The starting design was an 87-residue helical minibinder, modelled against a beta/gamma crystallin 'Greek key' domain-containing protein from Polyangium jinanense. Its third helix lay across the target's strands, and its second helix met an adjoining loop.

Target sequence, possibly one domain of the protein: MKAGWMGLVACSALGFAAQAQAQTCAYMFQGVNFGGEVLEVQDGDQVPAMGSWNNRVSSVKVAEKCELYVFDAVSYLGEDNRLGAPEIPDLGPWKNRISSYYCICSPGRARD

Starting binder sequence: SLAELSEETRAELRRRLRERLAGIDSEDDNADFERIFEELAPGVAREAAAKLPGASDAEQFRYILESLSRKMRWELDFLRRLREQAQ

Predicted complex (target, then binder):
């Protein structure tokens, strides 16, 4: 039958250990200067609509060798921006405008 | 106005986009190109009309092409990298 995977699959030893550490791609913060609530963005995350975080991001940190692509409308529409600076304490014109995003890291090329 | 993208305009945009974008080599890349184009182009066309009131069709076309070129380059590259990570 449709047995859920929501059981403790982690107890099956090291099945996913080698691939369990998805790289952090960015952090999004509701306040400027990295204040307020934080959202961790993982490498490869694809978020066409932000839900409760829509228009609430005021600062970001972007991990080394990663790029955060942001859009001021859902589904990657509207104005767009590519953020790669490691710390952006105030998104300025982009403050409270992020409505969709994706983030990707290039560990092989970017780490060289 | 190009807000309601005609079939002719869609065809010309695809042609110009394929000239500008690199790495559309596999069946997966081509499928992604077509899907992303259809997901983005209508919205970008309406944005062009709204942001450039009174602009000629040529000016709107340039806006649409530049926006789609950037957005599609980013998303196609993202999806290619994502597939590589899954292997």
């Amino acid at each position: 039958m449709k047995a859920g995977w929501m059981g403790l699959v982690a107890c099956s030893a090291l099945g996913f250990a080698a691939q369990a550490q998805a790289q952090t791609c960015a952090y999004m913060f509701q306040g400027v200067n990295f204040g307020g609530e934080v959202l961790e963005v993982q490498d490869g995350d694809q978020v066409p609509a932000m839900g409760s975080w829509n228009n609430r991001v005021s600062s970001v940190k972007v991990a080394e060798k990663c790029e955060l692509y942001v859009f001021d409308a859902v589904s990657y529409l509207g104005e767009d921006n590519r953020l790669g600076a490691p710390e952006i304490p105030d998104l300025g014109p982009w403050k409270n405008r992020i409505s969709s995003y994706y983030c990707i890291c290039s560990p092989g090329r970017a780490r060289d | 106005s190009l807000a309601e993208l005609s079939e002719e305009t869609r065809a010309e945009l695809r042609r110009r986009l394929r000239e500008r974008l690199a790495g559309i080599d596999s069946e997966d890349d081509n499928a992604d190109f077509e899907r992303i184009f259809e997901e983005l182009a209508p919205g970008v066309a309406r944005e062009a009309a709204a942001k450039l009131p009174g602009a000629s069709d040529a000016e709107q076309f340039r806006y649409i092409l530049e926006s789609l070129s950037r957005k599609m380059r980013w998303e196609l590259d993202f999806l290619r990298r994502l597939r590589e990570q899954a292997q």

On helix 3, R70 and K71 formed salt bridges with target D80, W74 rested on target Y69, D80, N81 and R82, and F78 covered target G44, Q46, Y102 and I104. Binder E75, R81 and Q85 reached target Y102, I104 and D43, respectively. On helix 2, E47 hydrogen-bonded to the backbone of target G78, and K51 paired with target E79. All structures were computed, and every statement about binding is a prediction from the modelled interface, not a measurement.

The first mutant, E47->Q/F78->K, was predicted to bind much more weakly than the start. It could not be placed reliably on the target. Lysine put a charge where a ring had packed, and glutamine may have altered the bond to target G78, but their effects could not be separated.

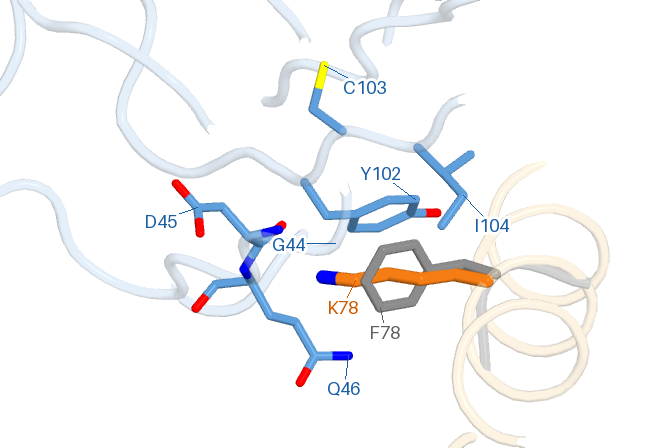
F78->K overlaid on the earlier pose, with the old side chain gray, the new one orange and target residues, including G44, Q46, Y102 and I104, blue. In every panel, a dashed line is a polar contact in that particular model; the text goes by what most predictions agree on, which may be fewer bonds.

For F78->Y/L82->F, predicted affinity was also much lower, with no dependable binding mode. Binder L82, a turn beyond F78, had only grazed target G44, and enlarging both side chains may have crowded that patch.

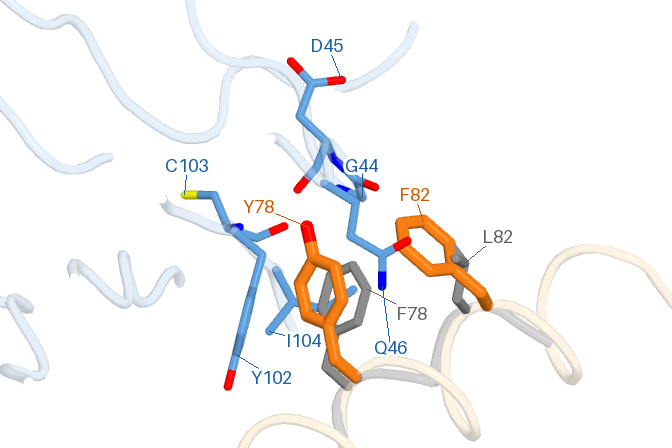
F78->Y/L82->F overlaid on the earlier pose, beside target G44, Q46, Y102 and I104.

E4->R was expected to enhance affinity, and this mutant became the current lead. Position 4 lay in a loop near the binder's N-terminus, where neither side chain touched the target consistently, so the contacts did not explain the gain.

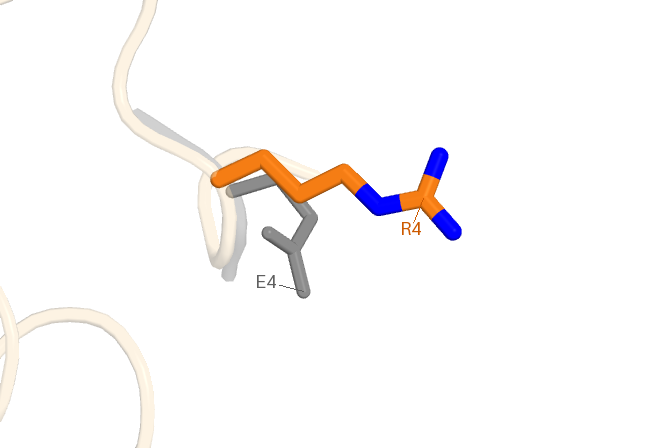
E4->R, with no target residue near enough to be drawn.

With R70->M, predicted binding was much weaker than for the current lead. Arginine had both packed against target D80 and paired with its charge, whereas the mutant had no reliable placement. Methionine is long but neutral, which suggested that the charge mattered.

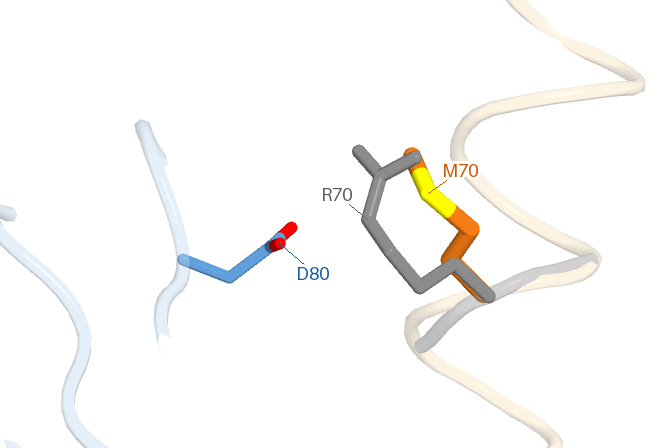
R70->M superimposed on the earlier pose, next to target D80.

The E59->A/Q85->K mutant was predicted to bind more tightly, and both substitutions joined R4 in the current lead. Near the end of helix 3, K85 replaced glutamine's hydrogen bond to target D43 with a salt bridge, packed against target D43 and I104, and kept a hydrogen bond to the backbone of target C105. Binder E47 also gained packing against target G78. Position 59, earlier in helix 3, made no lasting contact in either form. The new charge pair was thus the likelier cause, although neither substitution was tested alone.

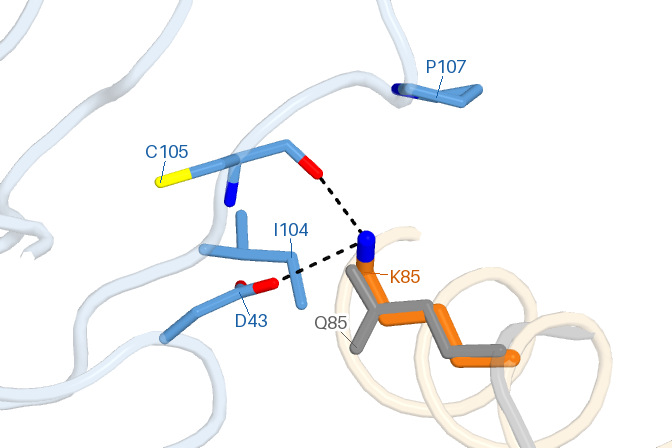
Q85->K with target D43, I104, C105 and P107.

A45->G was expected to reduce affinity. Neither residue at this helix 2 position engaged the target, but nearby E47 lost its packing against target G78. Glycine favors helices less than alanine does and may have loosened this segment.

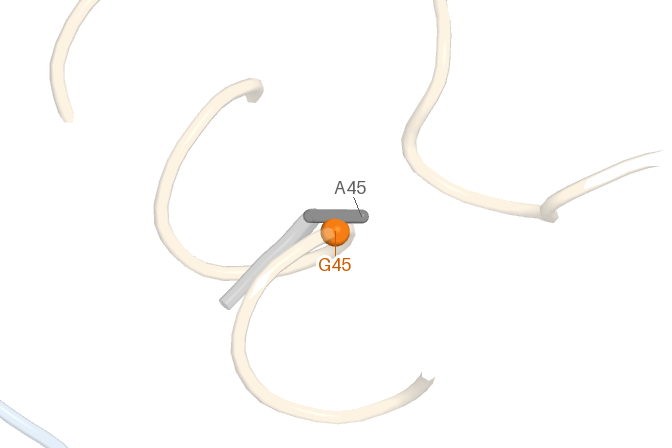
A45->G, with no target residue within drawing distance.

Predicted affinity was much lower for K85->Y. Tyrosine still touched target D43 and hydrogen-bonded to it and to the target C105 backbone, but the salt bridge and the contact with target I104 were gone. A neutral hydrogen bond appeared to be a poor replacement.

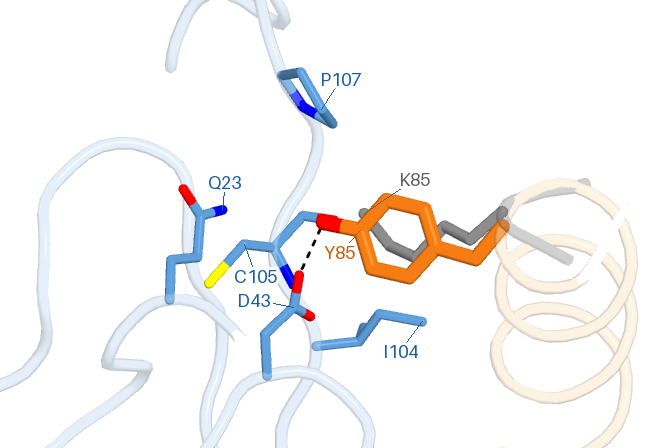
K85->Y with target Q23, D43, I104, C105 and P107.

On its own, F78->Y was expected to hurt binding greatly. The ring kept its packing partners and added a hydrogen bond to the backbone of target G44, while L40 on binder helix 2 lost contact with target L77. The local contacts did not account for so large a penalty, though the hydroxyl may have been costly to bury or may have nudged the binder.

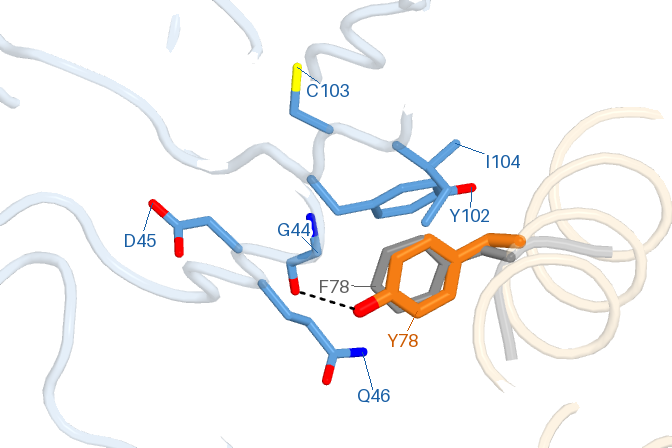
F78->Y among target G44, Q46, Y102 and I104.

V44->T/K71->Q gave much weaker predicted binding and no trustworthy model of the complex. V44, on helix 2, had only brushed target L77. K71 had lain against target F71 and L77 while bonding to the target's G78 backbone and D80 carboxylate, making its loss the more plausible, though unproven, cause.

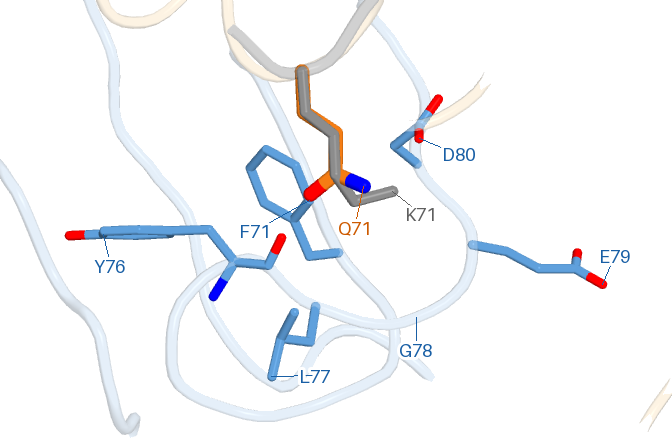
K71->Q overlaid on the earlier pose, with target F71, L77, G78 and D80.

R70->L/E75->N was expected to reduce affinity sharply, and the binder's position became uncertain. E75 had made a backbone hydrogen bond with target Y102. Leucine, like methionine before it, could not form the salt bridge to target D80, which may have been enough to explain the result.

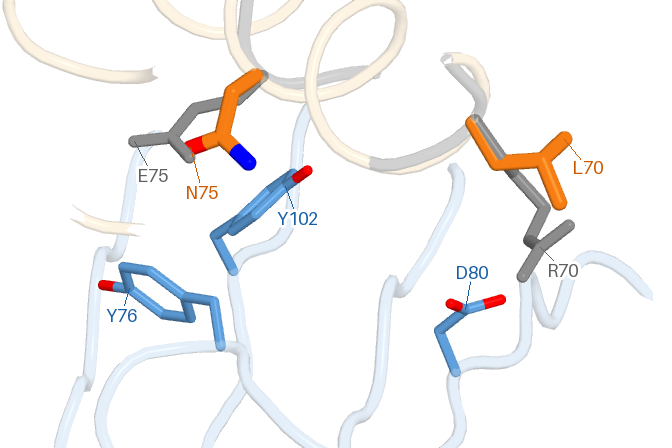
R70->L/E75->N superimposed on the earlier pose, near target Y76, D80 and Y102.

The V44->F/R81->G mutant was predicted to bind far more weakly and could not be docked with confidence. In the current lead, R81 paired with target E67 and leaned on target I104. Glycine removed that side chain, while phenylalanine added bulk near target L77, and either could have been responsible.

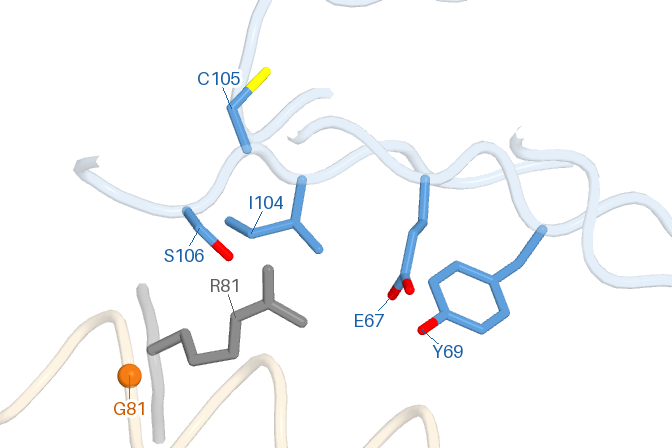
R81->G overlaid on the earlier pose, with target E67, Y69 and I104.

For E47->T, predicted affinity was much lower, and no clear pose emerged. Glutamate had packed against target G78 and hydrogen-bonded to its backbone. The shorter, beta-branched threonine probably could not reach that loop, and it is also less suited to a helix.

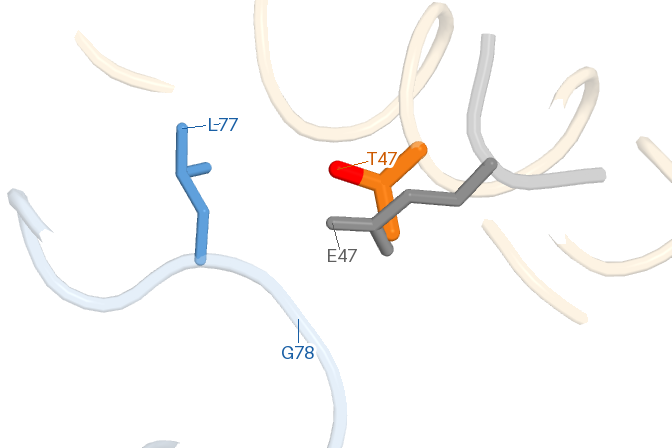
E47->T beside target L77 and G78.

E75->R was expected to help, and it was carried into the current lead. Arginine retained the backbone hydrogen bond with target Y102, packed against that residue and added a hydrogen bond to target Q46. Its length and flat, hydrogen-donating tip plausibly let it serve an aromatic and a polar neighbor at once.

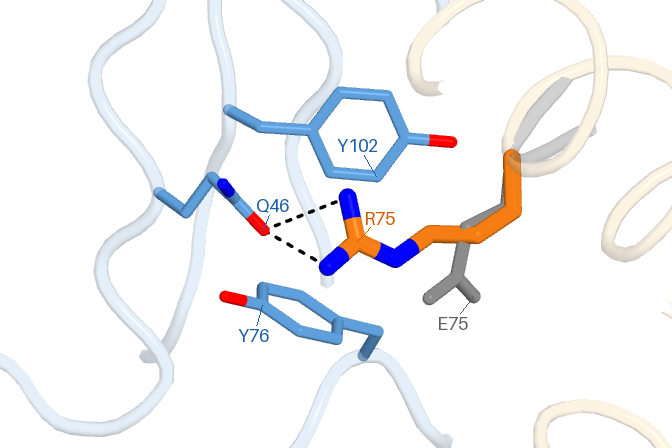
E75->R with target Q46, Y76 and Y102.

Predicted binding was much weaker for R70->Y/F78->T, which lacked a credible pose. The pair removed both a charge facing target D80 and the ring against target Y102 and I104, so the loss could not be assigned to either alone.

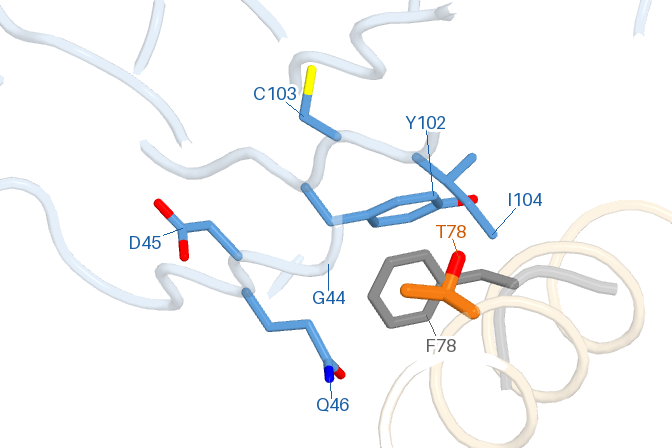
F78->T among target G44, Q46, Y102 and I104.

R75->M was expected to reduce affinity greatly. Methionine gave up the hydrogen bonds to target Q46 and Y102 and packed among target W5, Y76 and Y102 as the binder shifted. Binder R10 and Y63 picked up target L77 and E79, respectively, but helix 2 lost the packing of L40 against target Y76, the bond from E47 to target G78 and the salt bridge from K51 to target E79. A polar residue at position 75 may therefore have helped hold the binder in register.

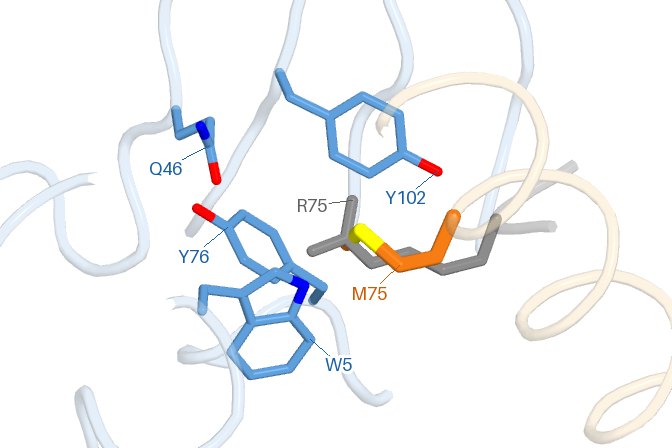
R75->M with target W5, Q46, Y76 and Y102.

With F78->D, predicted affinity was far lower, and the complex could not be modelled reliably. A short carboxylate would leave the ring's space unfilled and bring a charge against the nonpolar surfaces of target Y102 and I104.

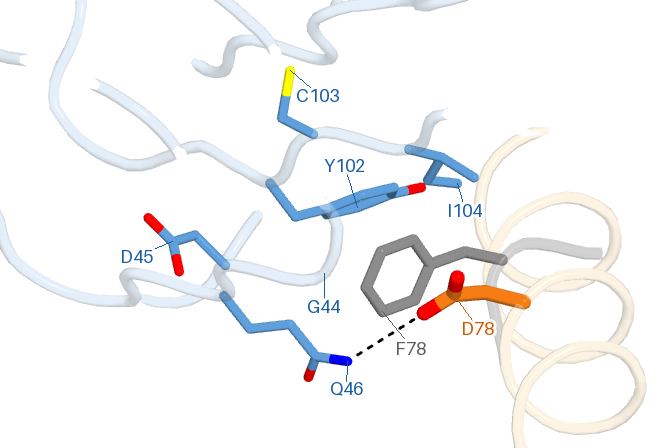
F78->D among target G44, Q46, Y102 and I104.

L82->M left predicted affinity about the same, and the current lead was retained. Leucine had only skimmed target G44, Q46 and I104, whereas methionine settled against G44 and I104. Binder K85 meanwhile lost its packing against target D43, perhaps offsetting the gain.

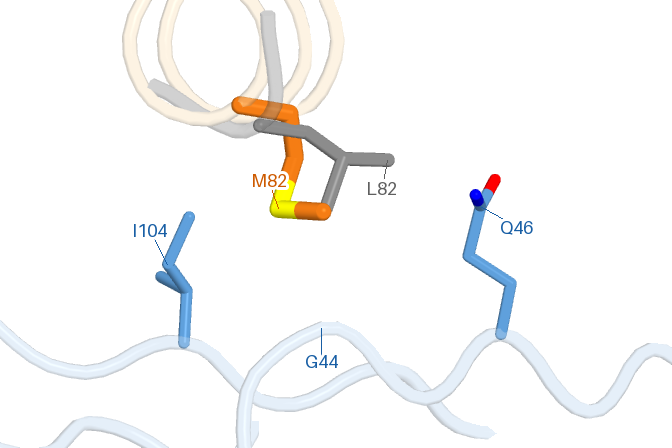
L82->M beside target G44, Q46 and I104.

The best design overall carried E4->R/E59->A/E75->R/Q85->K. It had a confidently modelled interface and was predicted to bind much more tightly than the start.

Final binder sequence: SLARLSEETRAELRRRLRERLAGIDSEDDNADFERIFEELAPGVAREAAAKLPGASDAAQFRYILESLSRKMRWRLDFLRRLREKAQ

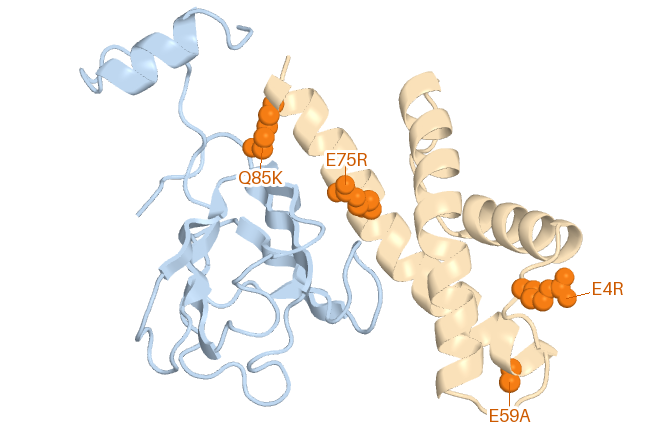
The whole final complex, with the target pale blue, the binder pale orange and the side chains that differ from the start as orange spheres.

Against this target, the predictions favored a helix with an aromatic center flanked by positive charges. At the center, binder W74, which was never varied, covered target Y69 and D80 to R82, and position 78 preferred phenylalanine against target G44, Q46, Y102 and I104. Around them, R70 and K71 paired with target D80, R81 with target E67 and K85 with target D43, while R75 linked target Q46 and Y102. Single substitutions supported the basic residues at 70, 75 and 85, whereas 71 and 81 were changed only in double mutants. Helix 2 held the target's Y76 to E79 loop through nonpolar L40, the long acidic side chain of E47 and basic K51. The predictions disfavored neutralizing the basic residues along helix 3's binding face, adding a hydroxyl or charge at 78, shortening E47 to threonine and placing glycine at 45. Added contacts alone did not ensure higher predicted affinity, particularly when helix 2 lost some of its hold on the loop.